# Side-chain fit at an exposed helical site on a polyketide cyclase

An exposed hydrophobic surface poses a chemical problem: a binder must exclude water from it without crowding its side chains or burying nearby charges unpaired. The target here, a polyketide cyclase from Actinomycetes, presents such a surface on its helices, with arginines at the rim. The starting design is an 82-residue helical minibinder.

Target sequence: MRVNNVHSRVFTVDSLEQVGALIDSLAGDNDRLWPRQNWPAMRFDRPLAVGASGGHGPIRYDVAEYQPGRRVRFAFTRPTGLHGYHEWAARPVAGGYELRHRLVANTTGWPVLSWPLIWRPMHDALIEDALDKAVATLGCGEPRSSWSGYVRMLRRAASLRGRP

Starting design: MSFEELLRDDRMIEELAREFARRFPDREEAERYLRERFGLTEEEAALLALRLVAYMMEKSGDDPGGEAERFFERAMRILEER

Folding the sequences together gives this model.
């Protein structure tokens, strides 16, 4: 089954570099984008660069492409049956600078069922939390992430911390 | 039919799992469909989703270590403690 999932926010900040710096901070000691307070941290076996291997929780991937301050693409290596990538990109748009997350994959095997029922709801919640973290980091925009009761139950089943 | 009876109805679970594998694209439609078709709360819909995934992974042999089954069992315990 083909998957194309997109999340974005536009920031009215002074430069593309402010948004791009969030991408460059991923998986580092001071990660300013990945929402590691409520989700498994993104980590790699080396600093963010092409060929680094890692992931978050059970989702594993390698850094396949990296343009500092602009774009990073992660090619999935686990779970079995998830074939593709996810990426962060920053670009100028009308009204400011867009930070975009995109997941493009083909599912086979158990991900055909588990993506729509489990992983997509969790993924959407995680990425919207990341974009809210970007709002807080840049001091610009409005937070809008909200977990549904469905997502809260899935998080409890996965033993993730609930919001206070 | 009660929600507990639905969860234990292997024929219905198999039919739902196959339907979802064919029908639902990358959108929120799956959760809403479960809630509306069976009159479920959001928590019950999540539990049914975990049951569907656990059933199909067990049937295909794609759940080494039983991770999906454990997620379903944890969700059942959470619901029972209410």
């Amino acid at each position: 089954m083909r998957v194309n999932n997109v999340h974005s926010r536009v920031f009215t900040v002074d430069s593309l570099e402010q948004v791009g710096a969030l991408i460059d901070s991923l998986a580092g000691d001071n990660d300013r984008l990945w929402p590691r307070q409520n989700w498994p941290a993104m980590r790699f076996d080396r600093p963010l660069a092409v060929g680094a291997s890692g992931g978050h929780g059970p989702i594993r991937y390698d850094v396949a492409e990296y343009q500092p301050g602009r774009r990073v693409r992660f090619a999935f290596t686990r779970p079995t049956g998830l074939h593709g990538y996810h990426e962060w990109a920053a670009r100028p748009v009308a009204g400011g600078y867009e930070l975009r997350h995109r997941l493009v994959a083909n599912t086979t095997g158990w991900p055909v069922l588990s993506w729509p029922l489990i992983w997509r709801p969790m993924h959407d919640a995680l990425i919207e939390d990341a974009l809210d973290k970007a709002v807080a980091t840049l001091g610009c925009g409005e937070p809008r992430s909200s977990w549904s009761g469905y997502v809260r139950m899935l998080r409890r089943a996965a033993s993730l911390r609930g919001r206070p | 039919m009660s929600f507990e009876e639905l969860l234990r109805d292997d024929r219905m679970i198999e039919e739902l799992a196959r339907e979802f594998a064919r029908r639902f694209p990358d959108r929120e439609e799956a959760e809403r469909y479960l809630r509306e078709r069976f009159g479920l709360t959001e928590e019950e819909a999540a539990l049914l989703a975990l049951r569907l995934v656990a059933y199909m992974m067990e049937k295909s042999g794609d759940d080494p270590g039983g991770e999906a089954e454990r997620f379903f069992e944890r969700a059942m315990r959470i619901l029972e403690e209410r």

All structures and outcomes come from computational modelling of the interface, not from measurement. Each trial alters the best design so far and is compared with it. Residues numbered above 82 are the target's, and the rest are the binder's unless stated otherwise.

## Trial 1: F20L

F20, in helix 2, rests against target L117. The predicted effect of F20L on binding is favorable, and it is carried forward. Leucine only grazes L113 and L117, while F24 gains contact with target M1, and F71 with A157. The smaller side chain may let the binder settle more comfortably.

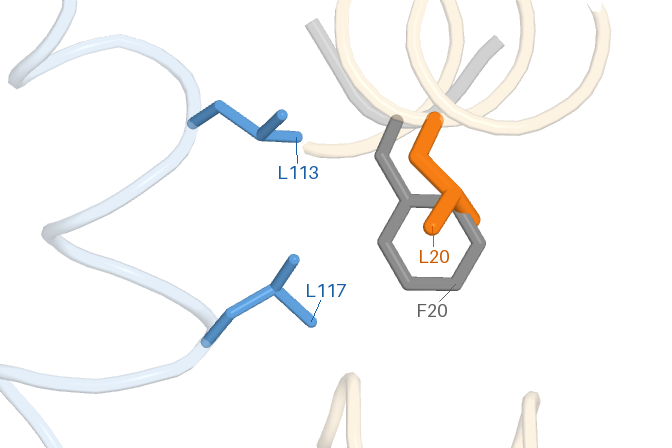
F20L beside target L113 and L117, with the old side chain gray, the new one orange and target residues blue. Dashes in these pictures mark polar contacts in a single prediction; a bond that most other predictions lack is treated as absent in the text.

## Trial 2: D26E

In the best design so far, loop residue D26 has no consistent partner. The computed verdict on D26E is inconsequential, and it is not retained. The longer glutamate reaches target R2, but F24 leaves target M1, so one peripheral contact may simply replace another.

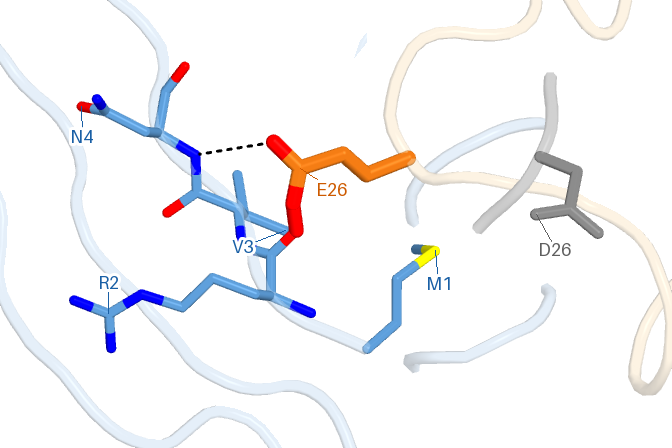
D26E near target M1, R2, V3 and N4, with the old binder superimposed on the new pose.

## Trial 3: E31R, A75T, I78V

E31, in helix 3, touches Y150. In helix 5, A75 grazes M153 and A157, and I78 meets M153 and R156. Predicted recognition of the target is far poorer in this variant. R31 and V78 keep those partners, V78 adding A157, but L52 loses L117, and F71 loses A157 and A158. R27 pairs with D124 yet approaches the like-charged R120. Lost packing and repulsion may both contribute.

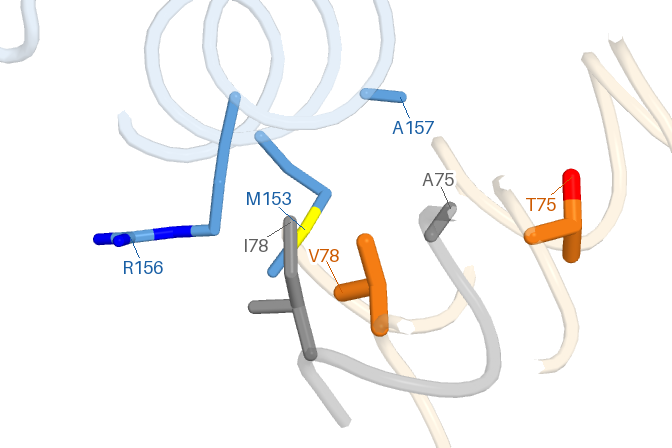
I78V and A75T beside target M153, R156 and A157.

## Trial 4: E28D, E43I, L50F

E28 has no regular contact, while in helix 4 E43 touches M153 and L50 meets I118 and L154. Under these substitutions, the interface is expected to become much weaker. D28 forms a salt bridge with R120, I43 keeps M153 and F50 adds A157, but A46 loses M153 and L154. The bulky ring may prop the helices apart, although its effect is not isolated.

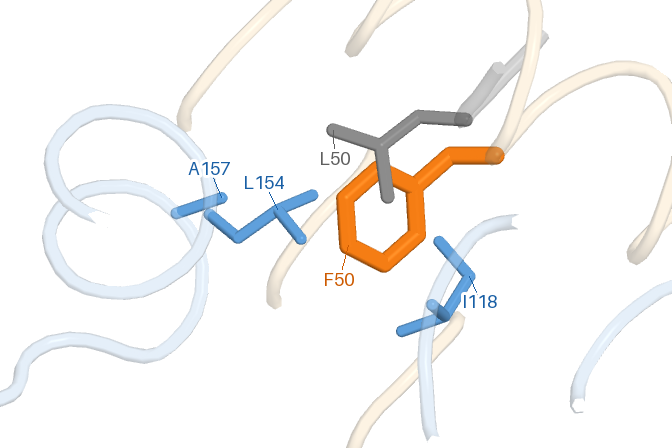
L50F with target I118, L154 and A157.

## Trial 5: A46V

A46, in helix 4, nestles among Y150, M153 and L154. The modelled effect of A46V on binding is unfavorable. Valine keeps the same neighbors, so the contacts alone do not explain this. Its branched side chain may fit the space, or the helix, less well.

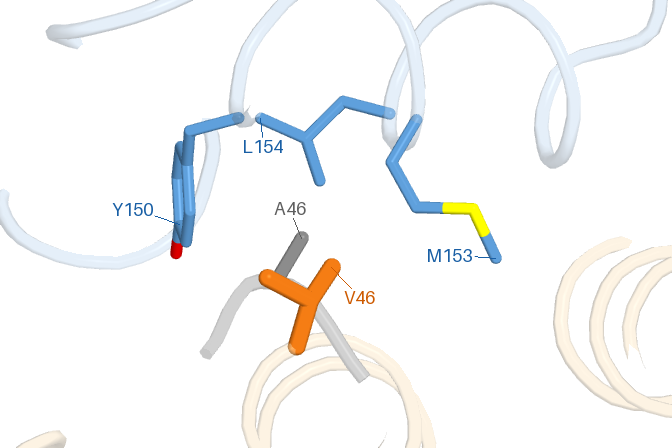
A46V among target Y150, M153 and L154.

## Trial 6: L34F, E42F, M57W, R74Y

L34 brushes L117, and M57 lies against W110. E42 touches Y150 and hydrogen-bonds to the G149 backbone, while R74 touches A157 and hydrogen-bonds to S159. The predicted verdict is strongly detrimental. No reliable binding arrangement emerges, perhaps because the aromatic replacements add bulk while removing polar anchors.

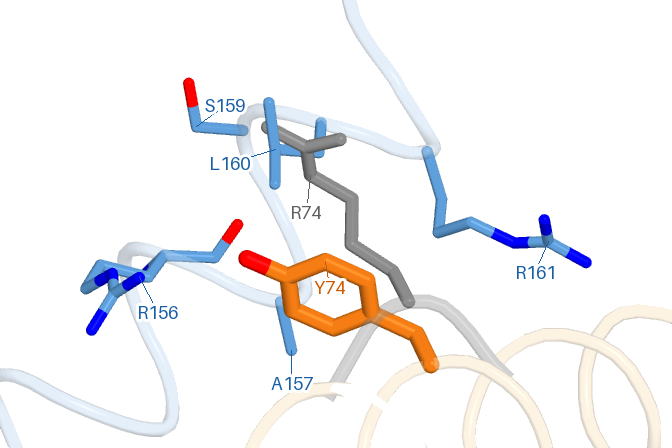
R74Y near target R156, A157, S159, L160 and R161.

## Trial 7: L52A, M57K, L79I

In helix 4, L52 meets L117 and M57 meets W110; L79, in helix 5, has no lasting contact. Predicted recognition is greatly improved, and all three substitutions are carried forward.

A52 only skims L113, K57 stays against W110, and I79 reaches M153. R27 now lies against L117 and Y150, and F71 gains I118, although contacts at F24, E31 and E42 fade. Trimming position 52 may allow closer seating, and lysine can lay its hydrocarbon stem on tryptophan while keeping its charge in water. The credit cannot be divided among the three.

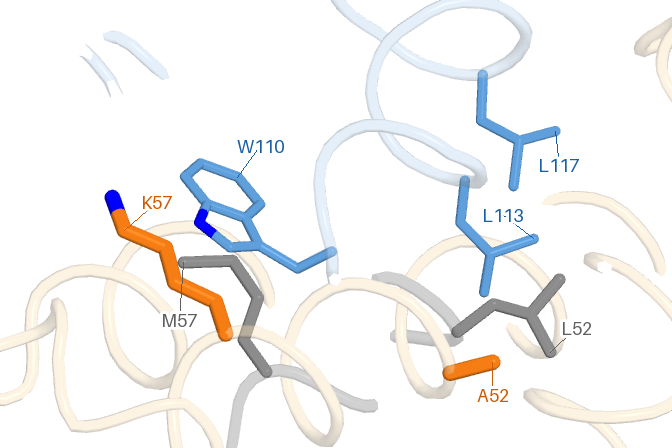
L52A and M57K with target W110, L113 and L117.

## Trial 8: P25S, V53L, F71Y

Loop residue P25 touches target M1. V53 sits amid L113, S114, L117 and I118, and F71 contacts I118, L154, A157 and A158. Under these changes, the modelled interface becomes much weaker, and the complex cannot be placed reliably. Leucine may overfill the space at 53, or the tyrosine hydroxyl may suit its nonpolar surroundings poorly.

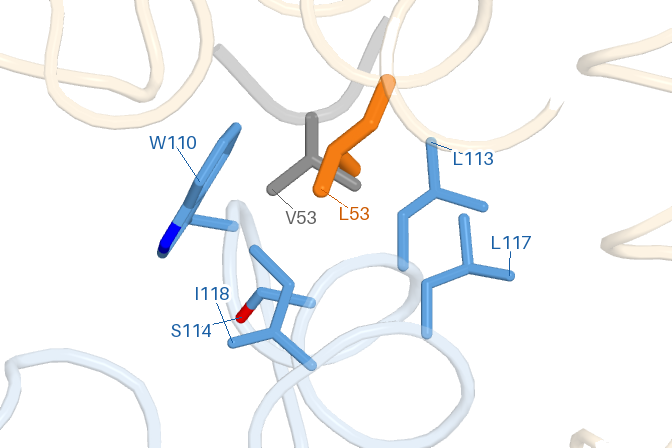
V53L with target W110, L113, S114, L117 and I118.

## Trial 9: E31A, K57L, I78L

E31 grazes Y150, K57 lies against W110, and I78 spans M153, R156 and A157. The predicted effect on binding is strongly unfavorable. The binder shifts: A31 meets Y150, L57 keeps W110 and L78 loses M153. E42 gains backbone hydrogen bonds to G149 and Y150, but R27 leaves L117 and Y150, and M56 leaves W110. The polar gains apparently do not repay the lost packing.

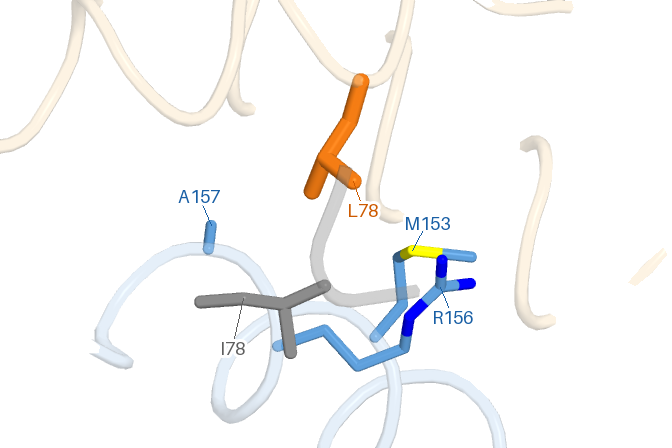
I78L near target M153, R156 and A157, with the old binder superimposed on the new pose.

## Trial 10: D26T, A46S, V53F, M56F

D26 and A46 lightly touch P116 and Y150, respectively. V53 occupies its hydrophobic niche, and M56 covers W110 and L113. The computed verdict is strongly detrimental, with no dependable model of the complex. As in trial 8, position 53 is enlarged, which suggests crowding, though other substitutions accompany it both times.

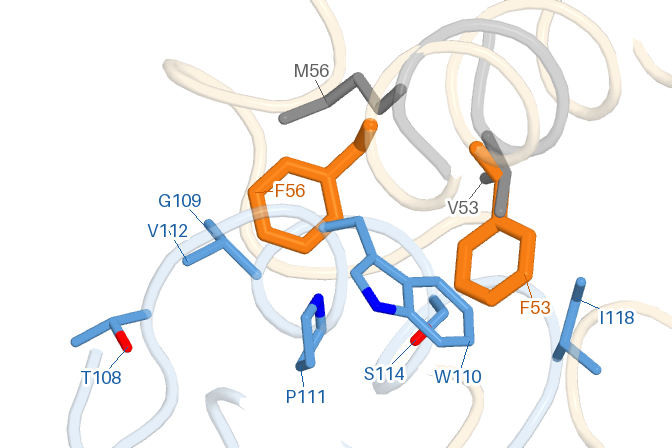
V53F and M56F, superimposed on the earlier design's pose, near target W110, V112, S114 and I118.

## Trial 11: D26E, R35M, E43D, L48V

D26 brushes P116, while R35, E43 and L48 have no steady partners on the target. Predicted recognition improves, and all four substitutions are carried forward.

E26 forms a salt bridge with R120, and D62 gains a hydrogen bond to W110, although P25 loses target M1 and L50 loses L154. The other new side chains make no consistent contact. The salt bridge is a plausible contributor, but D26E alone was neutral in trial 2, so any benefit seems to depend on the surrounding sequence.

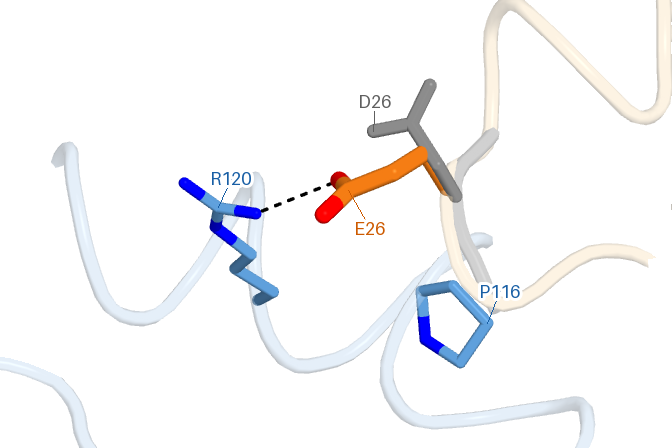
D26E with target P116 and R120.

## Trial 12: R27Q, E31Q, A52S, F71L

R27 lies against L117 and Y150, E31 grazes Y150, A52 skims L113, and F71 bridges I118, L154, A157 and A158. Under these substitutions, the interface is expected to weaken greatly. Both glutamines touch Y150, but Q27 trades L117 for P121, and L71 retains only A158. R74 also loses its hydrogen bond to the A157 backbone. Leucine is probably too small to replace the ring's coverage, though the other changes may contribute.

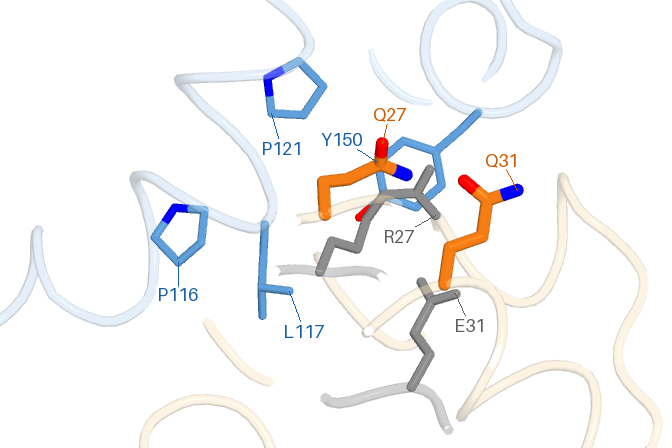
R27Q and E31Q with target P116, L117, P121 and Y150.

## Trial 13: L20F, E26T, A49M, K57M

L20 grazes L113, E26 pairs with R120, A49 meets L117, and K57 meets W110. The predicted effect on binding is unfavorable. M49 adds Y150 and M57 keeps W110, but T26 cannot sustain the salt bridge, and the R27–L117, M56–W110 and I78–M153 contacts disappear. Undoing the favorable F20L substitution and removing the charge pair may both matter.

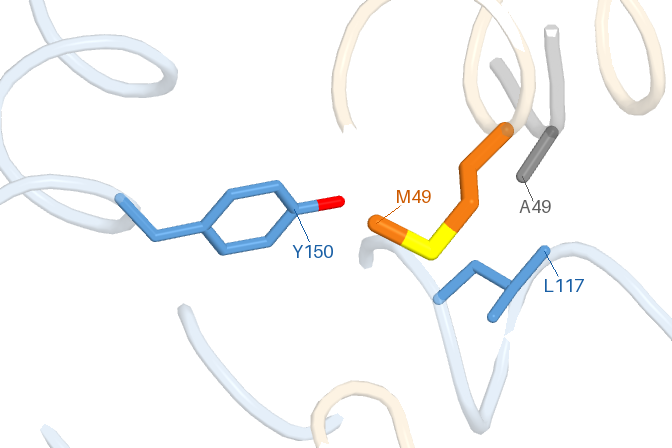
A49M beside target L117 and Y150.

## Trial 14: A49P, L50I, A52L, I78L

A49 touches L117, L50 touches I118, A52 skims L113, and I78 spans M153, R156 and A157. The modelled verdict is strongly detrimental. I50 adds M153 and L154, but V53 loses L117, and both L78 and I79 are without M153. Proline lacks the amide hydrogen needed for helical hydrogen bonding and may distort helix 4, although it is not tested alone.

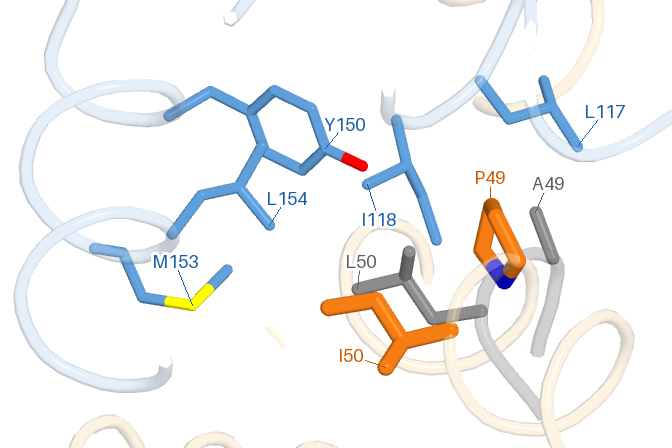
L50I and A49P with target L117, I118, Y150, M153 and L154.

## Trial 15: M56K

M56, in helix 4, covers W110 and L113. Predicted recognition is far poorer in the M56K variant. Lysine finds no stable partner, and the binder adopts a different pose. Unlike neighboring position 57, this position probably lies too far within the hydrophobic patch to accommodate a charge.

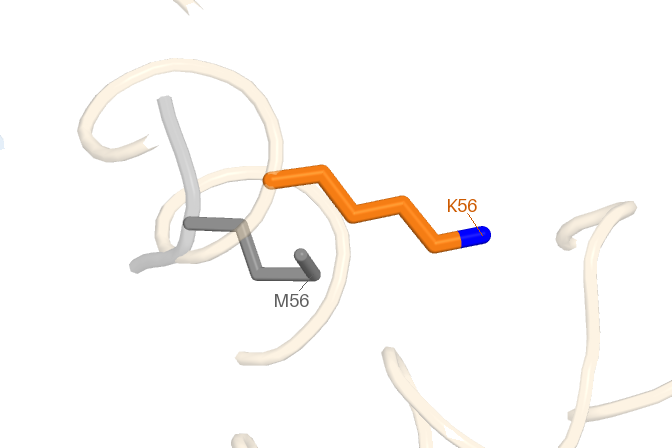
M56K, with the old binder superimposed on the new pose and no target residue close enough to be drawn.

## The resulting design

The best design overall comes from trial 11 and carries F20L, D26E, R35M, E43D, L48V, L52A, M57K and L79I. Its interface is modelled with confidence, and its predicted binding is far better than that of the starting design.

Final sequence: MSFEELLRDDRMIEELARELARRFPEREEAERYLMERFGLTEDEAALVALRAVAYMKEKSGDDPGGEAERFFERAMRIIEER

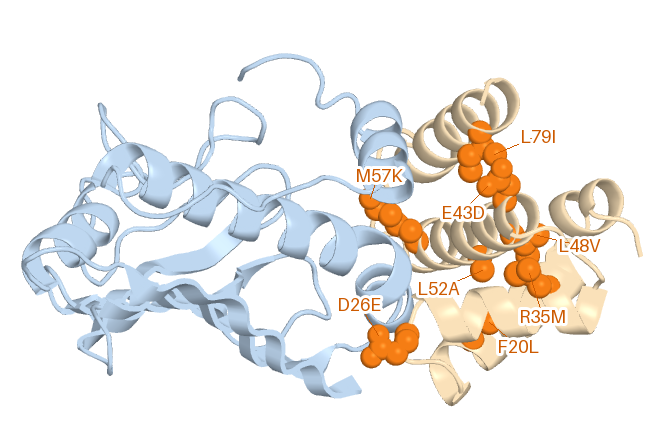
The final complex, with the target pale blue, the binder pale orange and side chains that differ from the start as orange spheres.

## What the target asks of a binder

The predictions favor a closely fitted hydrophobic center. Helix 4 supplies compact A49 and V53 against L117, L50 against I118, and uncharged M56 over W110 and L113. From helix 5, aromatic F71 bridges I118, L154, A157 and A158, while I78 and I79 cover M153.

At the rim, the models favor long or charged side chains with specific partners: E26 with R120, R27 along L117 and Y150, K57 on W110, R74 at the A157 backbone, and D62 with W110 and target R78.

Single substitutions support leucine over phenylalanine at 20 and argue against valine at 46 and lysine at 56. Combined substitutions suggest, less certainly, keeping alanine at 52 and avoiding extra bulk at 50 and 53, proline at 49, and replacements for F71 or I78. Added contacts bring no predicted gain in the variants where central packing is disturbed.